Q: How does the starting antibody Fv sit on its target, a DUF7683 domain-containing protein from Nocardia?

Target: MRLVVTVFDNASAGLVEEVDVTAVGHESAAELLGVPFENLVYVQPLNSEQVSEISRRTGIALTVDTDKRSYFLEGQAEFPGETWPPVDADE

Starting design: VH: EVQLQQFGAELVKPGASVKISCKASGYTFTSSSIDWVKQSHGKSLEWIGDIFPNTGFIVYNQKFKGKATLTVDKSSSTAYMELRSLTSEDTAIYYCARERGYDLDHWGQGTSVTVSS VL: DIVMTQSPSSLSVSAGEKVTMSCKSSQSLVRKFNGNDSLAWYQQKPGQPPKLLISGVSNRASGVPDRFTGSGSGTDFTLTISSVQAEDLAVYYCQNDLDLRITFGAGTKLELK

Backbone model:
Amino acid sequence: MRLVVTVFDNASAGLVEEVDVTAVGHESAAELLGVPFENLVYVQPLNSEQVSEISRRTGIALTVDTDKRSYFLEGQAEFPGETWPPVDADE
Amino acid sequence: EVQLQQFGAELVKPGASVKISCKASGYTFTSSSIDWVKQSHGKSLEWIGDIFPNTGFIVYNQKFKGKATLTVDKSSSTAYMELRSLTSEDTAIYYCARERGYDLDHWGQGTSVTVSS
Amino acid sequence: DIVMTQSPSSLSVSAGEKVTMSCKSSQSLVRKFNGNDSLAWYQQKPGQPPKLLISGVSNRASGVPDRFTGSGSGTDFTLTISSVQAEDLAVYYCQNDLDLRITFGAGTKLELK
């Protein structure tokens, strides 16, 4: 599972950036977000502290300006063409 | 057995407010956002906004800011949308839907709101 | 906002015929890392809510018959029904989810003669 930070401009609603942050680690990401590990397959909103911490743990520069931008953590398929998220047979 | 339960009809007067509900069952309510969609007669679907139940984070379509207010009650697994200052242009069917990945994979049956003149 | 343009606005066909409908976006729907275009199709039968039909351009949702095929890339997308059945009477909507704000096309209404 790839982890991606997606960044949207609040005024235009447009996607402005996508950053691969898989290096943060899946368990580390779940702990940081305060969600069950299995919820990483879903889109999760990020606050400014969470974005800064992802930047610190990965060494990847992420500019934080939550007045002008919205940030999300997305689990994504590792292989092109896969359906995402995986269909849960129990649902 | 994912279900989003909505009640079918509301008749309201111009200038009033209405609050419609969407009760979720069959999945972990806090795992996914709940989206709201308007469908006027003879018109396409319009996205109103979504709410992330775990954090309370809301994204509004700018067109509906000031018109719609989204809330959740985590203890009852229920999402709410309040529409205020109702006019005839607000007469529509309002759906709630679960957003999973990039798609609205489960929809409620819709609540028909009729604003009487 | 991303504008989704569907054509034609309506189709009238006999059962067993092949139909094709178009959805065009005002900008590319391609995501950077997963290679999937952020496009879905919904089917809305009379008196019912919309139902997810196809995700990621071409991935049929659970229980969707093989006669439904999605294709395209970038800005140009197509839904094809290889042999129309009576139960396919519906309006079909395309949707983008690339941007923060979800947008729908105006729909293509499928009628049976």

A: Every structure and binding outcome here is calculated, not measured. Numbering is sequential along each chain; binder residues carry HC (heavy chain) or LC (light chain), and unlabelled residues are the target's.

HC F52 and HC F57 cover P45 and F72, while HC S31 and HC R100 meet Y42. HC Y102 hydrogen-bonds to E74 and Q76. LC R31 forms salt bridges with E18 and E74, LC F33 lies across V4, E18 and D20, and LC positions 98 to 101 follow the loop around A13.

Q: What comes of HC G to K at position 101, with LC N to G at 36 and L to K at 100?

A: Predicted affinity is essentially unchanged, so the starting design remains the current lead. HC K101 adds a salt bridge to E74 and a hydrogen bond to the G75 backbone. LC K100 keeps its backbone bond to A13 but no longer nestles against it, and LC G36 loses a faint contact with E82. Gains and losses may cancel.

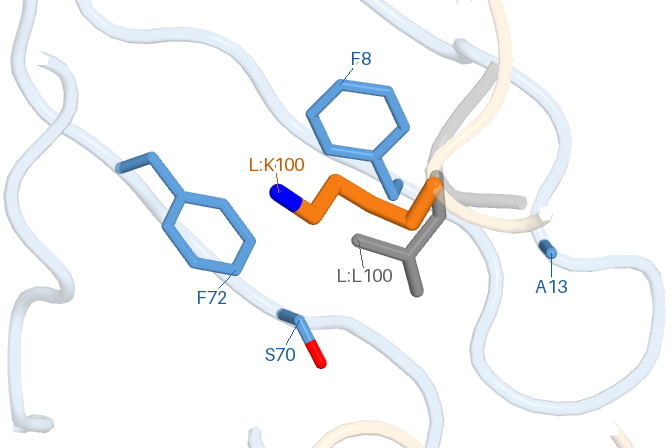
LC L to K at position 100 near target F8, A13 and F72, with the old side chain gray, the new orange and the target blue. In every panel, a dashed line is a polar contact in that particular model; the text goes by what most predictions agree on, which may be fewer bonds.

Q: And HC G to F at 101 and Y to F at 102, with LC L to V at 98?

A: The modelled interface deteriorates. HC F101 reaches V41, Y42 and P85, but HC F102 lacks the hydroxyl that bonded to E74 and Q76. The shorter LC V98 only grazes L15, and LC D99 loses its bond there. Added nonpolar contact apparently does not repay these losses.

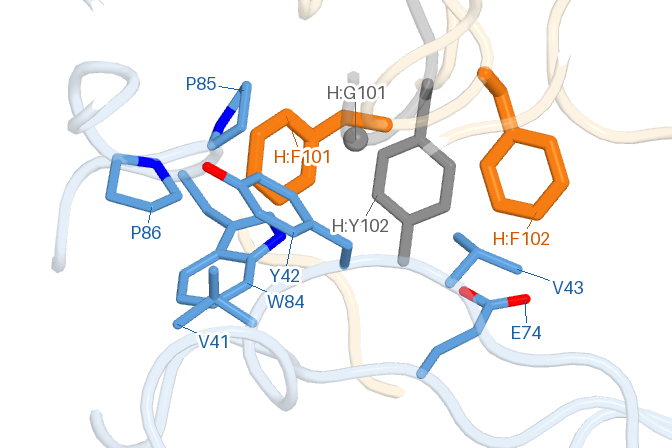
HC G to F at 101 and Y to F at 102, with target Y42, E74 and P85.

Q: What about LC F to L at 33, S to G at 55 and L to R at 100?

A: Predicted binding holds steady, and the current lead stays. LC L33 retains V4, E18 and D20 but releases R2, while LC R100 keeps F8 and F72 but leaves A13. LC 55 makes no lasting contact either way. A new salt bridge from HC R98 to D88 may compensate.

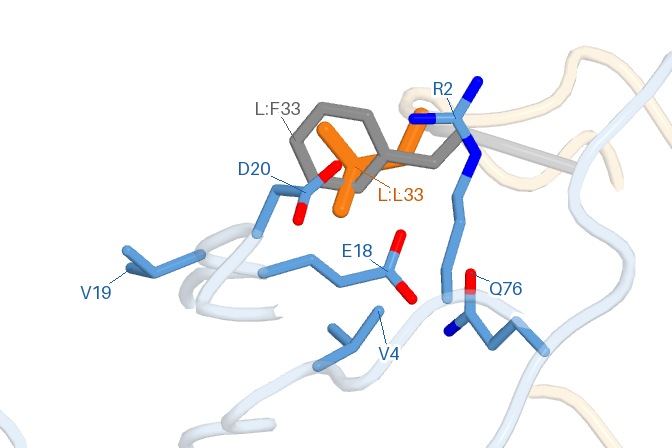
LC F to L at 33, with target V4, E18 and D20.

Q: How does HC S to G at 31 and F to L at 57, plus LC N to G at 59, fare?

A: This variant is expected to be a weaker binder. The pose shifts: HC L57 leaves P45 and F72 for a patch including V41 and Q76, and HC G31 loses Y42. LC 59 stays clear of the target. The two HC sites may help hold the original orientation.

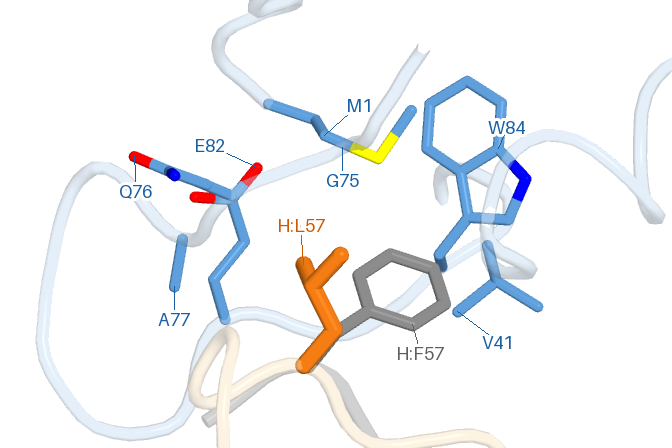
HC F to L at 57 near target V41, G75 and Q76, with the old binder laid onto the new pose.

Q: What follows from HC N to H at 54 and G to Q at 101, with LC N to H at 59?

A: Predicted affinity increases, making this the current lead. HC H54 turns a glancing approach into a hydrogen bond to the G34 backbone and contact with V35. HC Q101 reaches the G75 backbone, and LC H59 brushes G81 and T83. Longer polar side chains plausibly satisfy exposed backbone groups, though no single change can claim the gain.

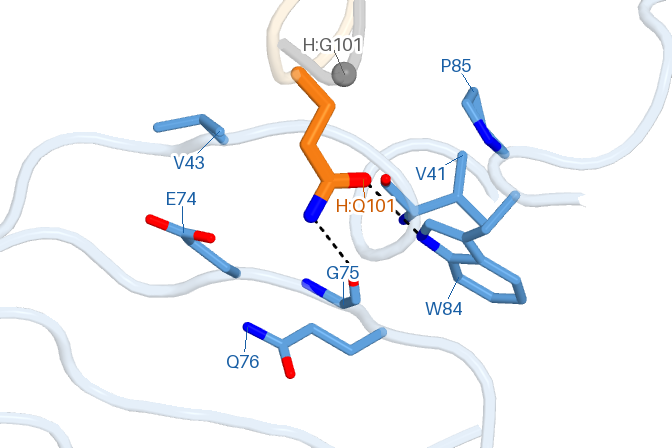
HC G to Q at 101, with target V41, G75 and P85.

Q: Suppose HC H returns to N at 54, with LC R to S at 31 and D to N at 99?

A: These changes are predicted to destabilize the complex greatly. HC N54 gives up the G34 bond, LC S31 cannot keep the salt bridge to E74, and LC N99 holds A13 but loses G14 and L15. Removing a positive charge beside two glutamates is a likely contributor.

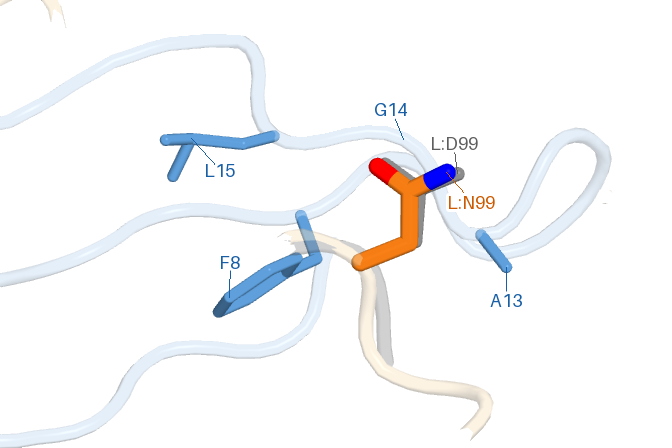
LC D to N at 99, with target A13, G14 and L15.

Q: What about HC Q to K at 101 and D to E at 105, with LC D to H at 99?

A: Predicted affinity decreases. HC K101 preserves the G75 bond, and HC E105 no longer sits near the like-charged E91. However, LC H99 bonds to the backbone of A13 instead of L15, and HC R100 loses its bond to Y42. Those rearrangements may account for the decline.

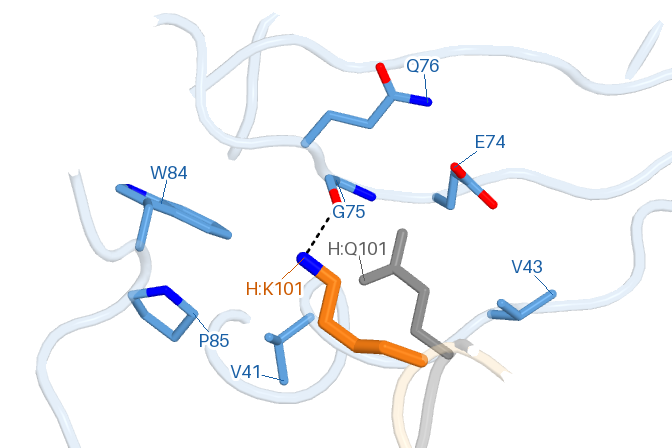
HC Q to K at 101, with target E74 and G75.

Q: And LC D to N at 99, L to H at 100 and I to Y at 102?

A: The modelled interface improves, and this becomes the current lead. Here LC N99 keeps the aspartate's contacts, including the L15 backbone bond. LC H100 rests against F8 and F72 and still bonds to A13, while LC 102 has no lasting contact. The contacts do not explain the gain, though shedding a negative charge may suit this acidic target.

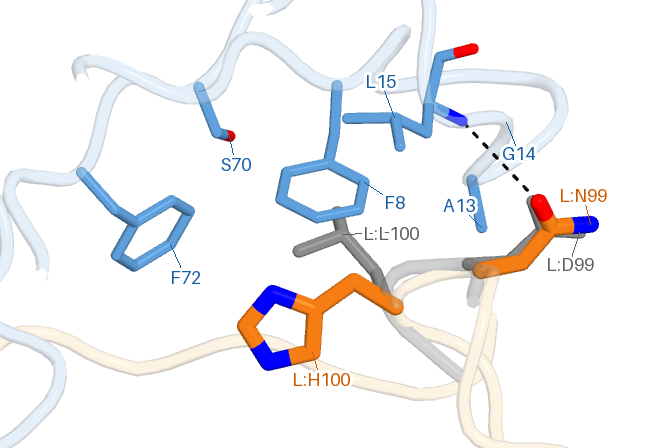
LC L to H at 100 and D to N at 99, with target F8, A13, L15 and F72.

Q: What happens with HC S to L at 31, and LC F to L at 33 and L to W at 98?

A: A much weaker binder is expected. HC L31 adds E38 and N39, and LC W98 settles against F8, A13 and L15. But LC N99 loses its contact with A13 and G14, LC L33 loses D20 and Q76, and HC Q101 drops a bond it makes to the V41 backbone in the current lead. The added bulk may displace well-placed neighbours.

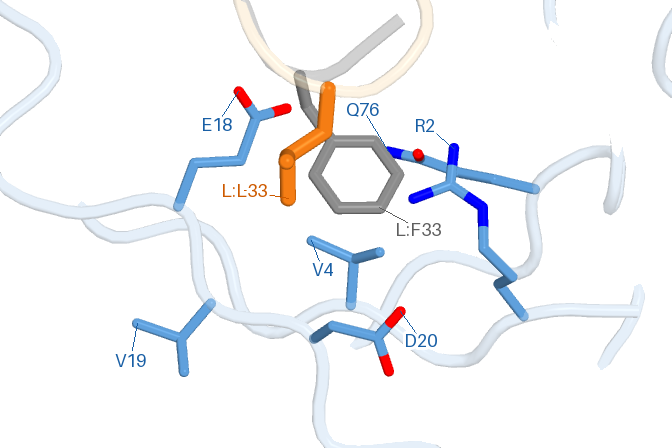
LC F to L at 33, with target V4, E18, D20 and Q76.

Q: How about HC T to N at 28, F to Y at 52 and L to F at 104?

A: Predicted affinity stays level, so the current lead stands. HC Y52 covers P45 and F72 as phenylalanine does, suggesting either ring serves. HC N28 only skims N39 and D90, and HC 104 remains off the interface.

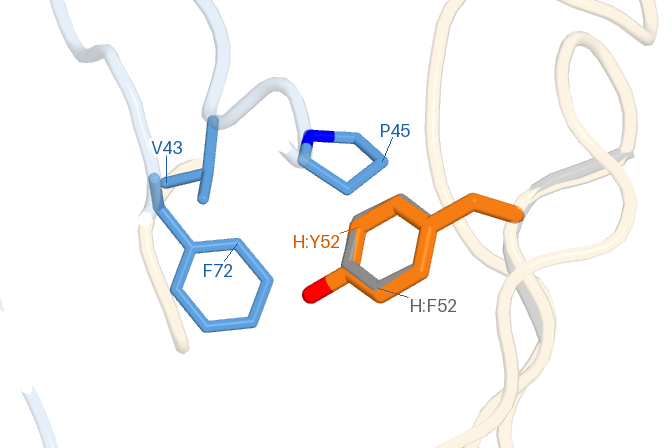
HC F to Y at 52, with target P45 and F72.

Q: What of HC H to G at 54 and Q to G at 101, with LC H to L at 100?

A: Predicted affinity decreases sharply. The glycines forfeit the bonds from HC 54 to G34 and from HC 101 to V41 and G75. LC L100 matches the histidine's contacts, so the missing HC side chains are the likelier cause.

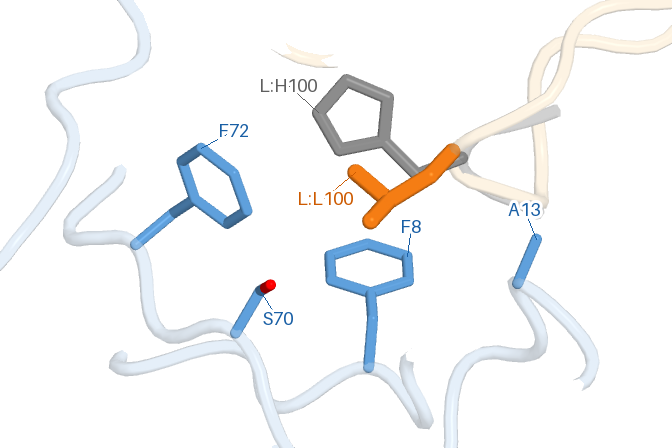
LC H to L at 100, with target F8, A13 and F72.

Q: And HC Y to M at 27, with LC K to G at 32 and N to Y at 99?

A: The variant is predicted to destabilize the complex. HC M27 has little hold on D90, although LC G32 gains a backbone bond to E18. LC Y99 abandons the A13 loop for F8 and F72. HC H54 and HC Q101 also lose their G34 and G75 bonds, suggesting the disturbance spreads.

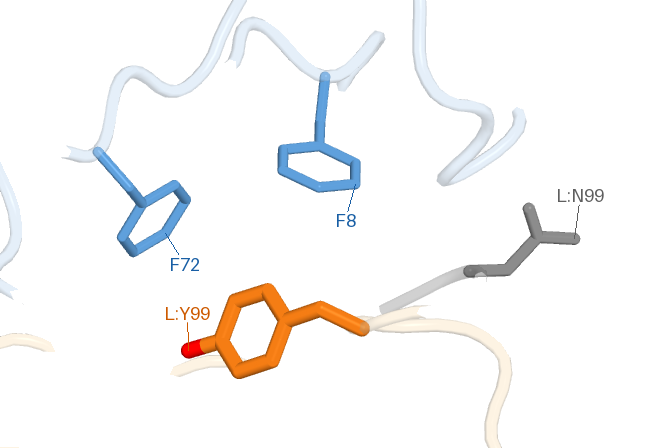
LC N to Y at 99 near target F8 and F72, with the old binder laid onto the new pose.

Q: What comes of HC F to L at 57 and Y to R at 102, with LC K to I at 32?

A: Weaker binding is expected. HC L57 keeps P45 and F72, and LC I32 gains a backbone bond to E18. HC R102 forms a salt bridge with E74 but leaves V43, and HC Q101 loses G75. Charge pairing may not replace the tyrosine's fit.

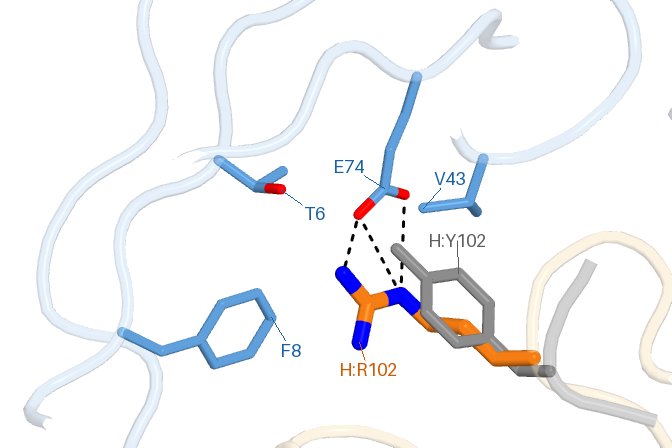
HC Y to R at 102, with target F8, V43 and E74.

Q: What about HC Y to F at 102, with LC L to N at 98 and N to S at 99?

A: The modelled interface deteriorates severely. HC F102 stays against V43 but cannot hydrogen-bond to E74. LC S99 trades the L15 bond for one to A13, while LC 98 remains marginal. LC F33 and LC N34 also lose bonds to E18 and Q76, so an eroded polar network is a plausible cause.

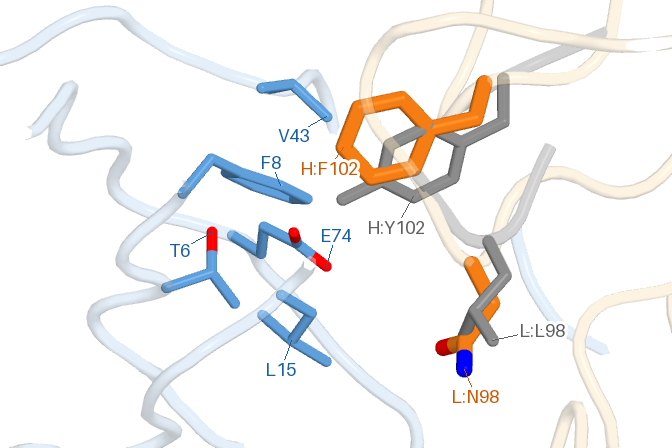
HC Y to F at 102 and LC L to N at 98, with target F8, L15, V43 and E74.

Q: And HC Y to F at 27 and F to L at 57, with LC F to L at 33?

A: Predicted affinity decreases. HC F27 loses D90, LC L33 loses Q76 and the backbone bond to E18, and HC H54 releases G34. HC L57 still meets P45 and F72, perhaps less snugly than a ring.

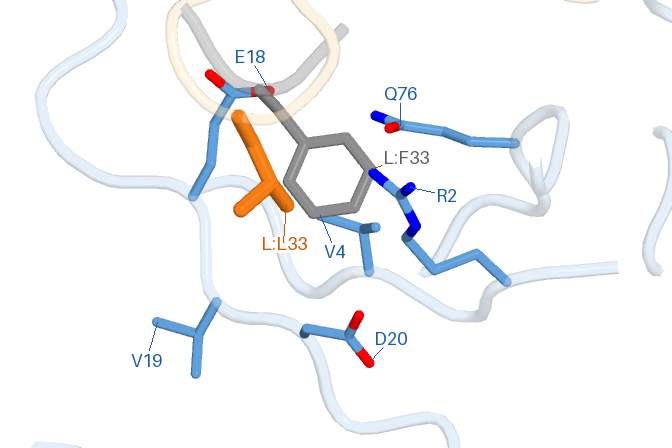
LC F to L at 33, with target V4, E18 and Q76.

Q: Which design comes out best overall?

A: The current lead, expected to be a far stronger binder than the start. It carries HC H54 and Q101, with LC H59, N99, H100 and Y102.

Final design: VH: EVQLQQFGAELVKPGASVKISCKASGYTFTSSSIDWVKQSHGKSLEWIGDIFPHTGFIVYNQKFKGKATLTVDKSSSTAYMELRSLTSEDTAIYYCARERQYDLDHWGQGTSVTVSS VL: DIVMTQSPSSLSVSAGEKVTMSCKSSQSLVRKFNGNDSLAWYQQKPGQPPKLLISGVSHRASGVPDRFTGSGSGTDFTLTISSVQAEDLAVYYCQNDLNHRYTFGAGTKLELK

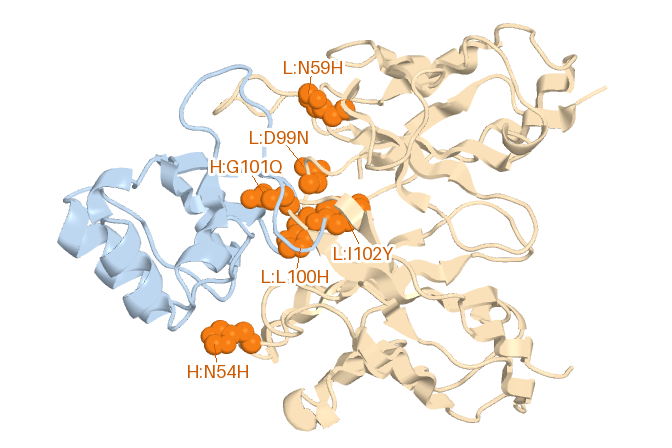
The final complex, with the target pale blue, the binder pale orange and side chains differing from the start as orange spheres.

Q: What does this target want from a binder?

A: The predictions favor polar side chains that reach its exposed backbone: HC H54 at G34, HC Q101 at V41 and G75, and LC N99 at L15. They also favor aromatic rings at HC 52 and 57 over P45 and F72, tyrosine at HC 102 for both V43 and E74, and arginine at LC 31 beside E18 and E74. LC 100 tolerates varied side chains against F8 and F72, and the best design keeps LC F33 across V4 and E18.

The predictions argue against glycine at HC 54 and 101, losing the HC 102 hydroxyl or LC 31 charge, and bulky rings at LC 98 or 99. Since the changes always come in groups, each preference is an inference.